The target is the tRNA threonylcarbamoyladenosine biosynthesis protein TsaE from Desulfuromonas sp.

Target sequence: MKPLAFVSHSPEQTQHVGEALGRLCSGATVFLLEGDLGSGKTCLVQGIAKGLGVPSEVAVNSPTYTLMNLYRGRFEIAHFDLYRLASADELIELDFDSYLRGEGVTIVEWPGLVDQHRLKGLHLQLDYGEEENDRTFLLTALDASGEDLLTDLAETRKEY

Starting minibinder: MSKEERLKKDMELLIKVIEKYVEETGDEKSYDRSMKALYKAFDGRFESDDDDDENIIMFIKLD

Structure prediction before any mutation:
Amino acid sequence: MKPLAFVSHSPEQTQHVGEALGRLCSGATVFLLEGDLGSGKTCLVQGIAKGLGVPSEVAVNSPTYTLMNLYRGRFEIAHFDLYRLASADELIELDFDSYLRGEGVTIVEWPGLVDQHRLKGLHLQLDYGEEENDRTFLLTALDASGEDLLTDLAETRKEY
Amino acid sequence: MSKEERLKKDMELLIKVIEKYVEETGDEKSYDRSMKALYKAFDGRFESDDDDDENIIMFIKLD
Repeated sequence: MKPLAFVSHSPEQTQHVGEALGRLCSGATVFLLEGDLGSGKTCLVQGIAKGLGVPSEVAVNSPTYTLMNLYRGRFEIAHFDLYRLASADELIELDFDSYLRGEGVTIVEWPGLVDQHRLKGLHLQLDYGEEENDRTFLLTALDASGEDLLTDLAETRKEY
Repeated sequence: MSKEERLKKDMELLIKVIEKYVEETGDEKSYDRSMKALYKAFDGRFESDDDDDENIIMFIKLD
């Protein structure tokens, strides 16, 4: 599977890529967002939620303390932040696998404890660039549906 | 910063992404293919006279 890479120069550009990803979702999709604090994970989630049709008045923030937030757009969206989890056993208590196998969109920040095997969607590695607002992104498909999503994203011309 | 300087910085960042990807996967042939894709994508941007080029995100397929 061929990864996709790009540079974003602003939070607005990051949100626009997220919006494109959300608009391109046609079924159950998992987004694994890996990156250090401040790398743009939550900014990207805000874009994805917008592209999935979550109303602008709904606050989309990282659920660092609540572990999971639910939103509703064209799909149910389960937004996890696993930063504070110590072990995979806590994922079982959250019934986490049922969201990954469900019909909605699952977005996971800090996915280090997640077994990526047999998931449908994308892994996204976010890193800082050289300038203050620069971020690099490496998008890897987790399966064939993720490959289609990357192909569609790369063919989408966005004015950012 | 000029358009050319910004594009060169973006190329340098993406070269680092490619290098890290190749190092982690061990696929040395992917390096040459990815670098060709990178230079091809940026060649068109250096020739463009569009004032908004610095606001357009370039997606690079790593091979």

All structures and binding effects described here were computed, not measured.

## Round 1: Val17 to Asp

Val17, in the binder's first helix, rested against target Thr136 and Leu138. Changing it to Asp was predicted to impair binding severely, and the starting sequence remained the working design. The variant could not be placed reliably on the target, probably because burying a charge beside a leucine is costly.

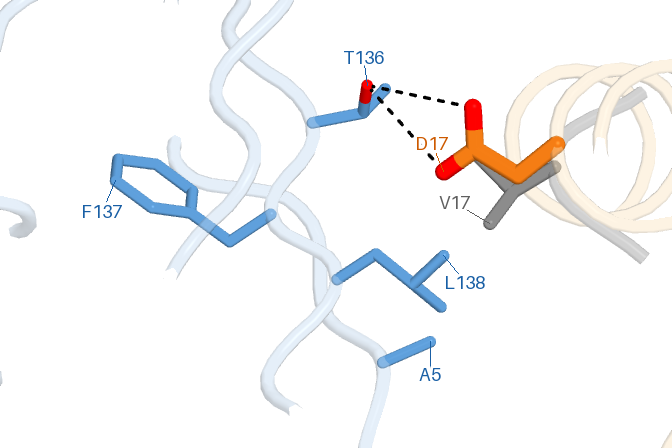
Binder Val17 to Asp near target Thr136 and Leu138, with the old side chain gray, the new one orange and target residues blue. Only one of the repeated predictions is pictured each time, with dashes for its possible hydrogen bonds; the text follows the consensus of the predictions, so the two can differ.

## Round 2: Lys9 to Gln, Val17 to Thr, Phe59 to Tyr

Binder Lys9 formed a salt bridge with target Glu131, Val17 touched target Thr136 and Leu138, and Phe59, in the binder's C-terminal loop, lay against target Leu4, Phe6, Leu153 and Ala154. The triple mutant was far inferior by the score and was discarded. No dependable binding pose emerged. Removing a charge pair and adding hydroxyls at two largely nonpolar contacts could each have contributed.

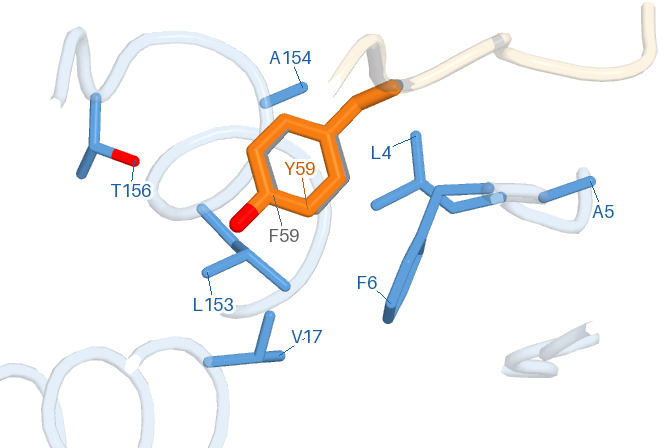
Binder Phe59 to Tyr, with target Leu4, Phe6, Leu153 and Ala154.

## Round 3: Leu13 to Gly, Ile56 to Thr, Ile60 to Lys

Binder Leu13 sat against target Val7, Gly129 and Thr136. In the binder's loop, Ile56 grazed target Arg157 and Lys158, and Ile60 shared a backbone hydrogen bond with target Ala5. Together, the mutations were predicted to impair binding greatly and were dropped. The complex became uncertain. Glycine is a plausible culprit, since it removes packing and destabilizes helices, but it was not tested alone.

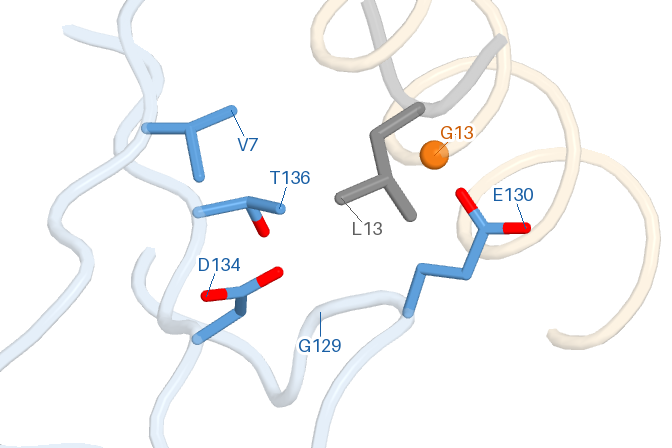
Binder Leu13 to Gly, with target Val7, Gly129 and Thr136.

## Round 4: Phe59 to Trp

A larger ring replaced binder Phe59 in the patch formed by target Leu4, Phe6, Leu153 and Ala154. The result was inferior by the score, so Phe stayed. Trp kept most of these partners but traded Leu153 for target Arg157, while binder Asp10 stopped packing against target His9. The indole may have been too bulky to sit as the phenyl ring had.

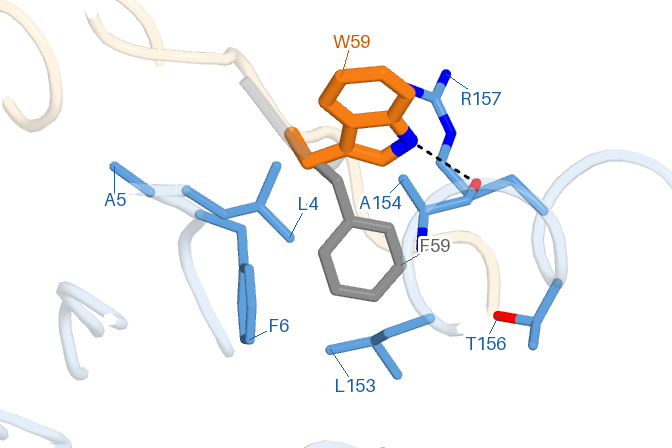
Binder Phe59 to Trp, with target Leu4, Phe6, Leu153 and Arg157.

## Round 5: Phe59 to Pro

Proline next replaced the same binder ring, which spanned target Leu4, Phe6, Leu153 and Ala154. This was predicted to impair binding and was not kept. Pro59 reached only target Leu4 and Arg157, and binder Leu62 lost target Leu138. New contacts by binder Ile57 and Lys61 apparently could not make up for the missing ring.

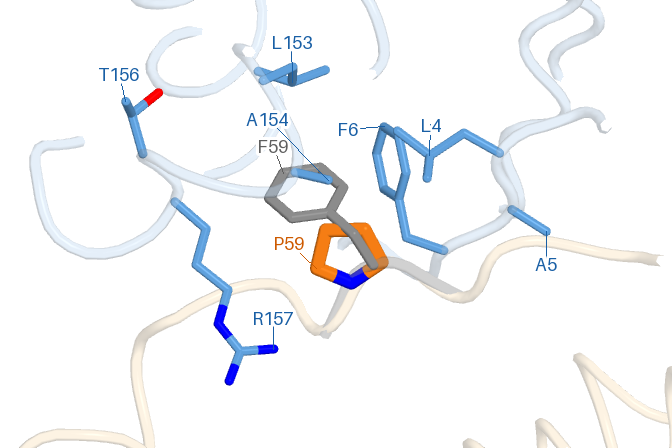
Binder Phe59 to Pro, with target Leu4, Phe6, Ala154 and Arg157.

## Round 6: Met35 to Leu

Met35, in the binder's second helix, had no consistent contact with the target. Leu proved superior by the score and entered the working design. It had no stable target partner either, so the contacts do not explain the gain. Leucine may have steadied the binder's own fold.

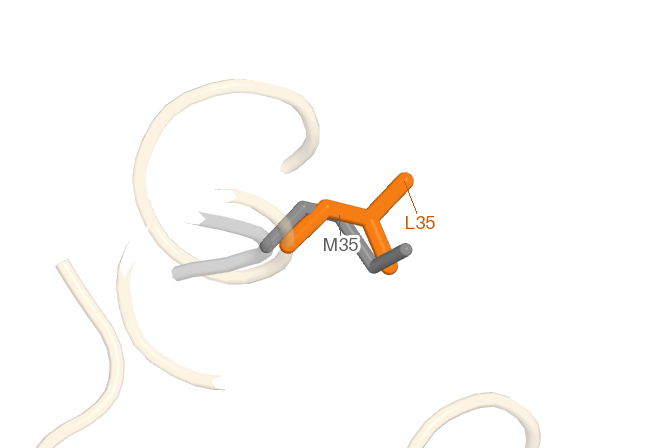
Binder Met35 to Leu, with no target residue near enough to draw.

## Round 7: Leu62 to Val

Binder Leu62 made a backbone hydrogen bond with target Pro3 and leaned on target Pro3, Ala5 and Leu138. Shortening it was predicted to impair binding, and Leu was retained. Val kept both interactions with Pro3 but lost the other two partners, suggesting that reach mattered. A salt bridge from binder Lys20 to target Asp127 also disappeared.

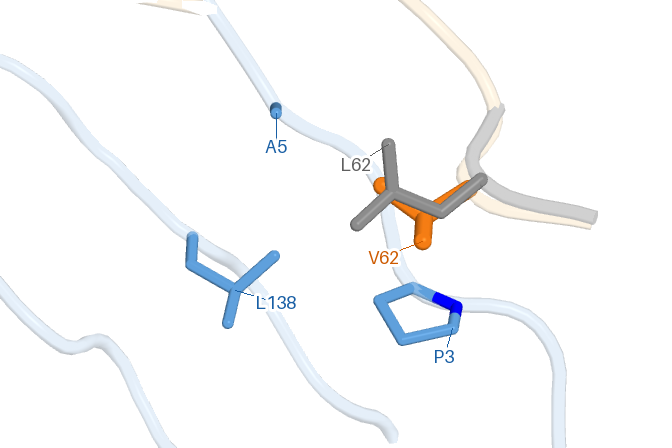
Binder Leu62 to Val, with target Pro3, Ala5 and Leu138.

## Round 8: Ile57 to Val

Ile57, in the binder's loop, nestled against target Phe6, Gln13 and Tyr160. Val, one carbon smaller, was far inferior by the score and was rejected. It still met Phe6 and Gln13 but touched target Val17 in place of Tyr160, which binder Phe59 also lost. The extra carbon probably helped seat the loop against that tyrosine.

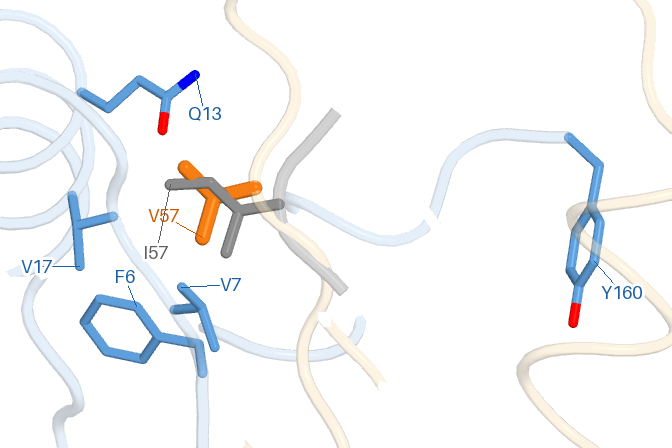
Binder Ile57 to Val, with target Phe6, Gln13, Val17 and Tyr160.

## Round 9: Arg6 to Tyr

Arg6, in the binder's first helix, lay against target His9 and formed a salt bridge with target Asp134. Tyr was about equivalent by the score, and the working design kept Arg. The ring preserved the His9 contact without the salt bridge. The binder also moved, taking its Ile57 from target Phe6 to Pro3 and Ala5, so gains and losses may have balanced.

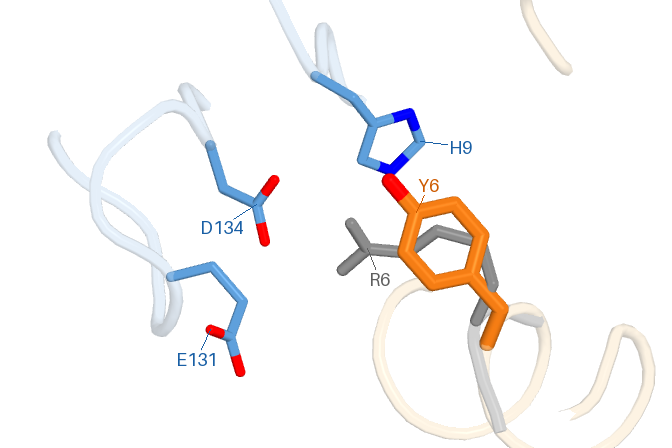
Binder Arg6 to Tyr, with target His9, Glu131 and Asp134.

## Round 10: Met58 to Gln

Binder Met58 only brushed target Ala5 and Phe6. Gln was predicted to improve binding and joined Leu35 in the working design. In a rearranged pose, Gln58 made backbone hydrogen bonds with target Pro3 and Ala5 and touched target Leu4. Binder Ile57 left target Phe6, Gln13 and Tyr160 for Pro3, and binder Phe59 now met target Ala5. Because the new bonds used main-chain atoms, Gln probably helped indirectly, by favoring another alignment along the target's strand.

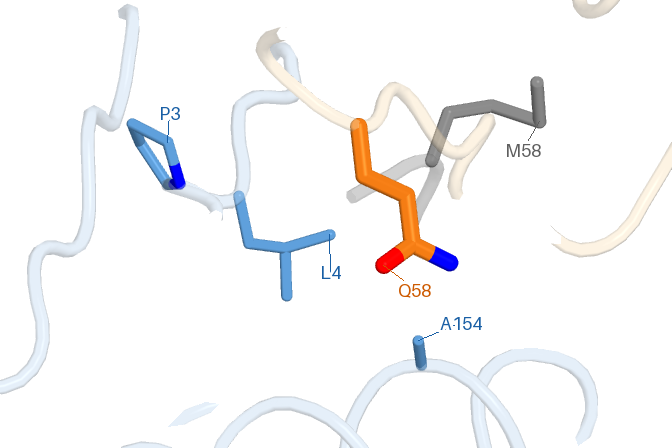
Binder Met58 to Gln near target Pro3, Leu4 and Ala154, with the old binder overlaid on the new pose.

## Round 11: Phe46 to Leu, Gln58 to Ile, Phe59 to Tyr

Binder Phe46 had no regular target partner, Gln58 paired with the backbone of target Pro3 and Ala5 and touched Leu4, and binder Phe59 met target Ala5. The combination was inferior by the score and was set aside. Ile58 made only glancing contact, while Tyr59 occupied the patch around target Leu4, Phe6, Leu153 and Ala154. Losing Gln58 may have undone the new alignment, though the three effects could not be separated.

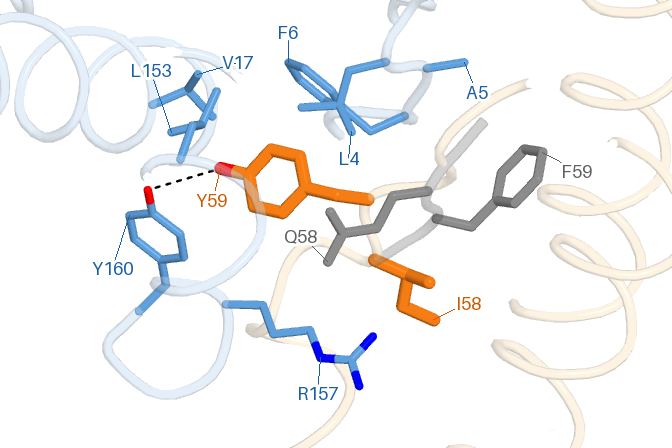
Binder Phe59 to Tyr and Gln58 to Ile near target Leu4, Ala5, Phe6 and Leu153, with the old binder overlaid on the new pose.

## Round 12: Arg6 to His

Histidine replaced binder Arg6, the partner of target His9 and Asp134. The mutation was predicted to impair binding and was not adopted. His6 held neither partner, and binder Met1 lost target Glu131. Since Tyr had given up the salt bridge at no clear cost, albeit in an earlier design, losing His9 may have been the more important change.

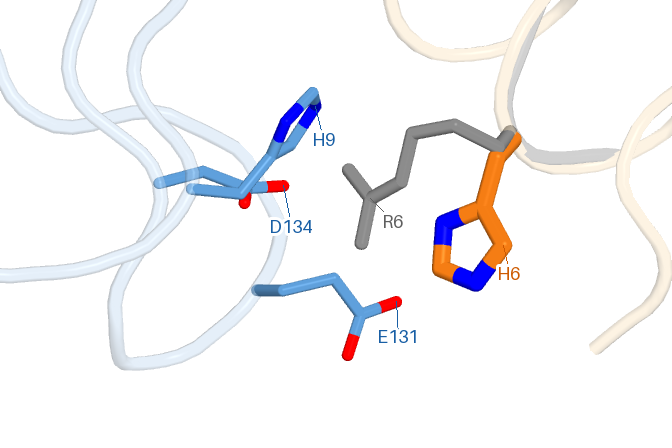
Binder Arg6 to His, with target His9, Glu131 and Asp134.

## Round 13: Asp10 to Gln, Ile56 to Phe, Ile57 to Gln

Binder Asp10 touched target Val7 and His9, hydrogen bonding to the latter, and lay near the like charge of target Asp134. Binder Ile56 skimmed target Lys2 and Pro3, and binder Ile57 rested on that proline. By the score, the variant was far inferior, and it was abandoned. It had no trustworthy pose. Any relief of charge repulsion was perhaps outweighed by disturbing the His9 bond or making position 57 polar.

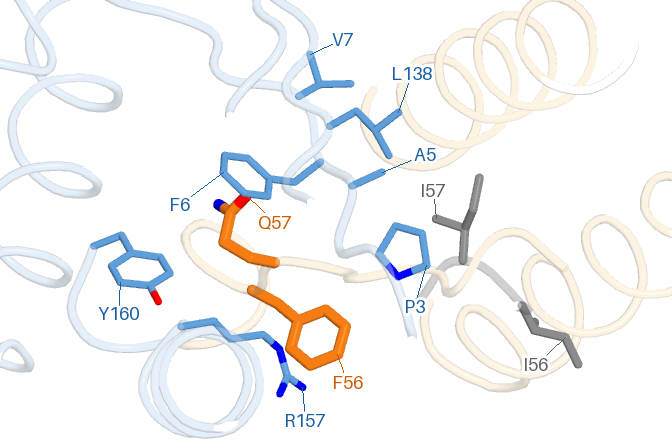
Binder Ile57 to Gln and Ile56 to Phe near target Pro3, Ala5 and Phe6, with the variant overlaid on the earlier pose.

## Round 14: Ile57 to Thr

Binder Ile57, still on target Pro3, was now changed alone. A large impairment of binding was predicted, so Ile remained. The pose altered, bringing Thr57 to target Phe6 and binder Phe59 to target Leu4, Phe6 and Leu153, while binder Gln58 lost its bond to target Pro3. Together with the Val result, this suggests that a branched side chain was not enough without isoleucine's nonpolar bulk.

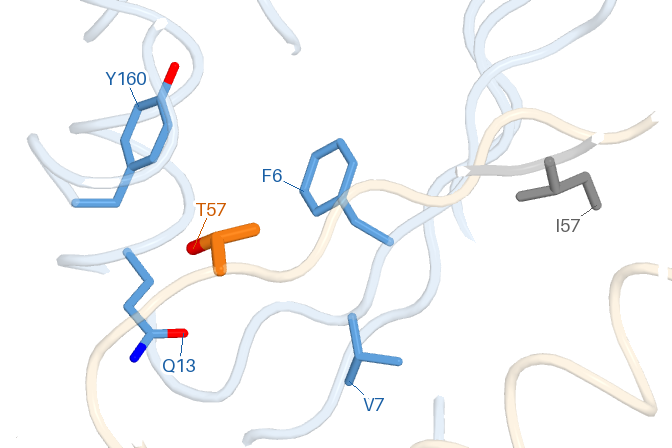
Binder Ile57 to Thr near target Phe6, Gln13 and Tyr160, with the old binder overlaid on the new pose.

## Round 15: Arg6 to His, Phe46 to Tyr, Asp63 to Gly

In the binder, Arg6 engaged target His9 and Asp134, Phe46 had no lasting target contact, and the Asp63 backbone hydrogen bonded to target Gln13. This set was inferior by the score and was left behind. Gly63 made backbone bonds with target Arg157 and Tyr160, but His6 again found no partner. His6 had been unfavorable alone and might account for the result.

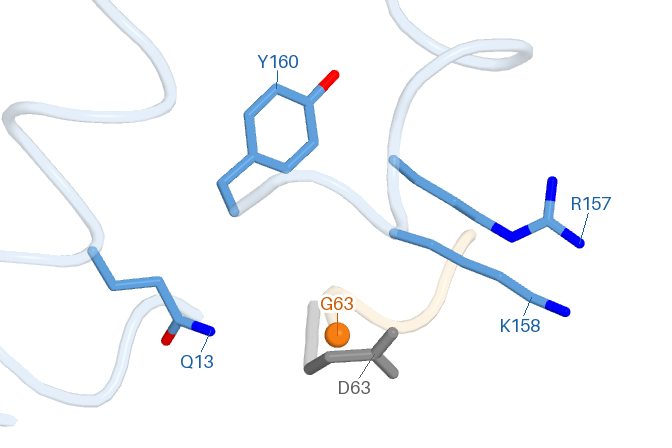
Binder Asp63 to Gly, with target Gln13, Arg157 and Tyr160.

## Round 16: Asp53 to Lys

Asp53, in the binder's loop, made marginal contact with target Lys2. Reversing its charge was predicted to impair binding, and Asp was kept. Lys53 had no settled partner, and the binder shifted, returning its Ile57 to target Phe6, Gln13 and Tyr160 and breaking the bond from its Gln58 to target Pro3. Repulsion from Lys2 is a possible cause.

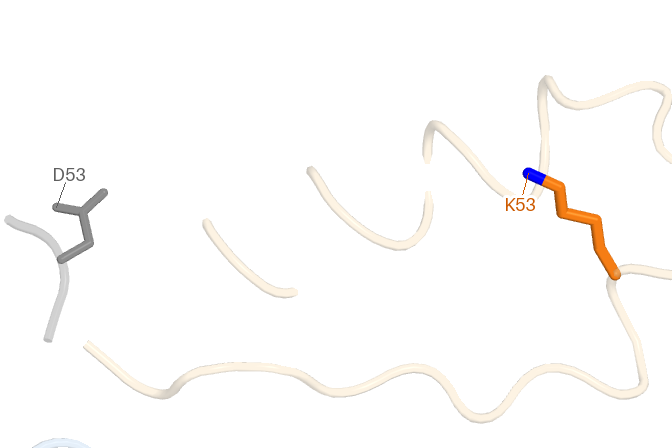
Binder Asp53 to Lys, with the old binder overlaid on the new pose and no target residue near enough to draw.

## Round 17: Ile56 to Val

Binder Ile56 lay at the fringe of target Lys2 and Pro3. Val left predicted binding essentially unchanged and was not carried forward. It made the same light contacts, and binder Gln58 gained one with target Lys2. Unlike its neighbor at 57, this position seemed too loosely engaged for one carbon to matter.

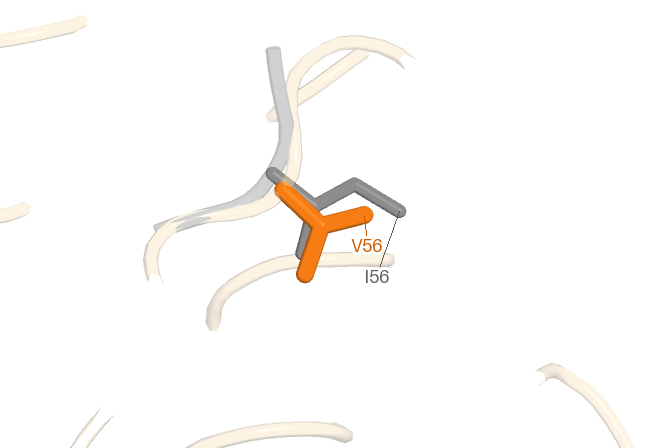
Binder Ile56 to Val, with no target residue near enough to draw.

## Round 18: Glu47 to Val, Glu54 to Pro, Lys61 to Arg

Binder Glu47 and Glu54 had no persistent target contacts, and binder Lys61 just reached target Arg157. The variant was superior by the score, and all three mutations entered the working design.

Arg61 formed a salt bridge with target Glu147, hydrogen bonded to target Thr151 and the Lys2 backbone, and lay against target Leu4. Pro54 grazed target His9, while Val47 stayed unengaged. The binder also moved, placing its Ile57 on target Phe6 and Gln13 and releasing its Gln58 from target Pro3 and Leu4. Arginine's ability to donate several hydrogen bonds offers a likely explanation, but proline may also have stiffened the loop, and no mutation was tested alone.

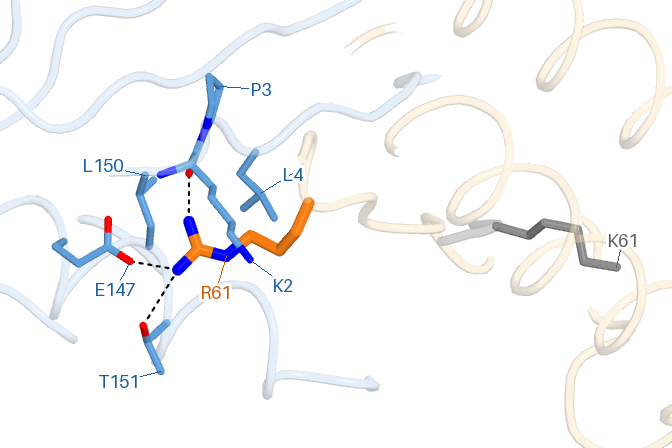
Binder Lys61 to Arg near target Lys2, Leu4, Glu147 and Thr151, with the old binder overlaid on the new pose.

## Round 19: Leu13 to Thr, Phe59 to Leu, Leu62 to Phe

Binder Leu13 contacted target Val7, Gly129 and Thr136, and binder Phe59 covered target Leu4, Phe6, Leu153, Ala154 and Tyr160. Binder Leu62 held target Pro3 through packing and a backbone bond. Changing all three was predicted to impair binding sharply, and the working design stood. No reliable complex was obtained, perhaps because packing was disturbed in the helix and loop at once.

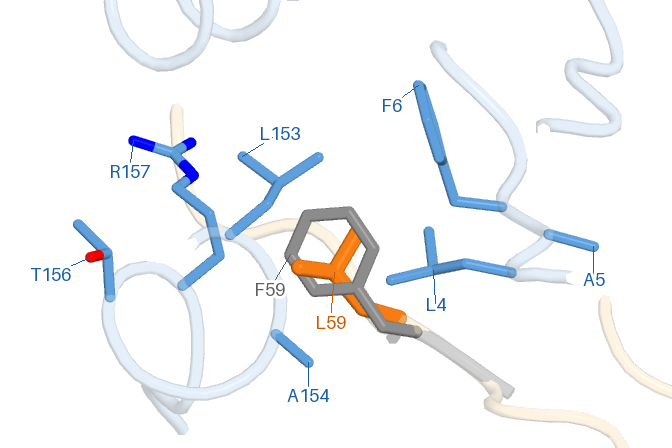
Binder Phe59 to Leu, with target Leu4, Phe6, Leu153 and Ala154.

## The resulting design and its lessons

The best design came from round 18 and carried Met35 to Leu, Glu47 to Val, Glu54 to Pro, Met58 to Gln and Lys61 to Arg. It was far superior to the start by the score, and its interface was predicted with confidence.

Final sequence: MSKEERLKKDMELLIKVIEKYVEETGDEKSYDRSLKALYKAFDGRFVSDDDDDPNIIQFIRLD

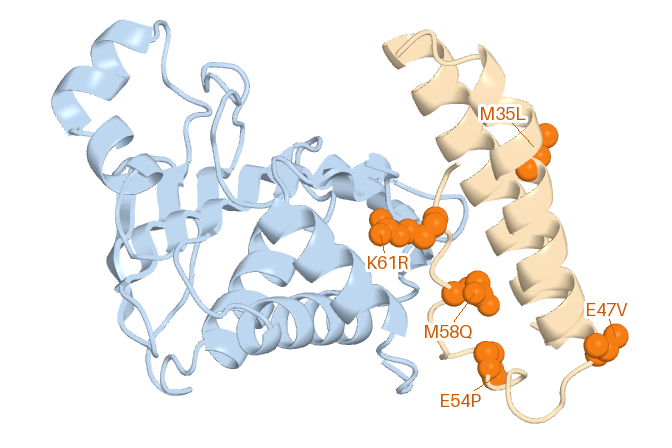
The whole final complex, with the target pale blue, the binder pale orange and side chains that differ from the start as orange spheres.

The predictions favor a first helix with a largely nonpolar face, in which binder Leu13, Leu14, Val17 and Tyr21 cover target Pro3, Ala5 to Val7, Thr136 and Leu138. Polar residues border it: binder Arg6 and Asp10 meet target His9, and binder Arg6, Lys9 and Lys20 pair with the target's acidic residues from Asp127 to Asp134.

In the binder's loop, they favor Ile at 57 against target Phe6 and Tyr160, Phe at 59 against target Leu4, Phe6 and Leu153, and Leu at 62, with backbone bonds from positions 60 and 62 to target Ala5 and Pro3. Arg at 61 appears well suited to target Glu147 and Thr151. Binder Leu35 and Gln58 each helped when introduced, though neither is a main contact in the final model.

The changes to avoid are a negative charge at binder position 17, His at 6, Lys at 53, smaller or polar side chains at 57, Trp or Pro at 59, and shortening Leu62.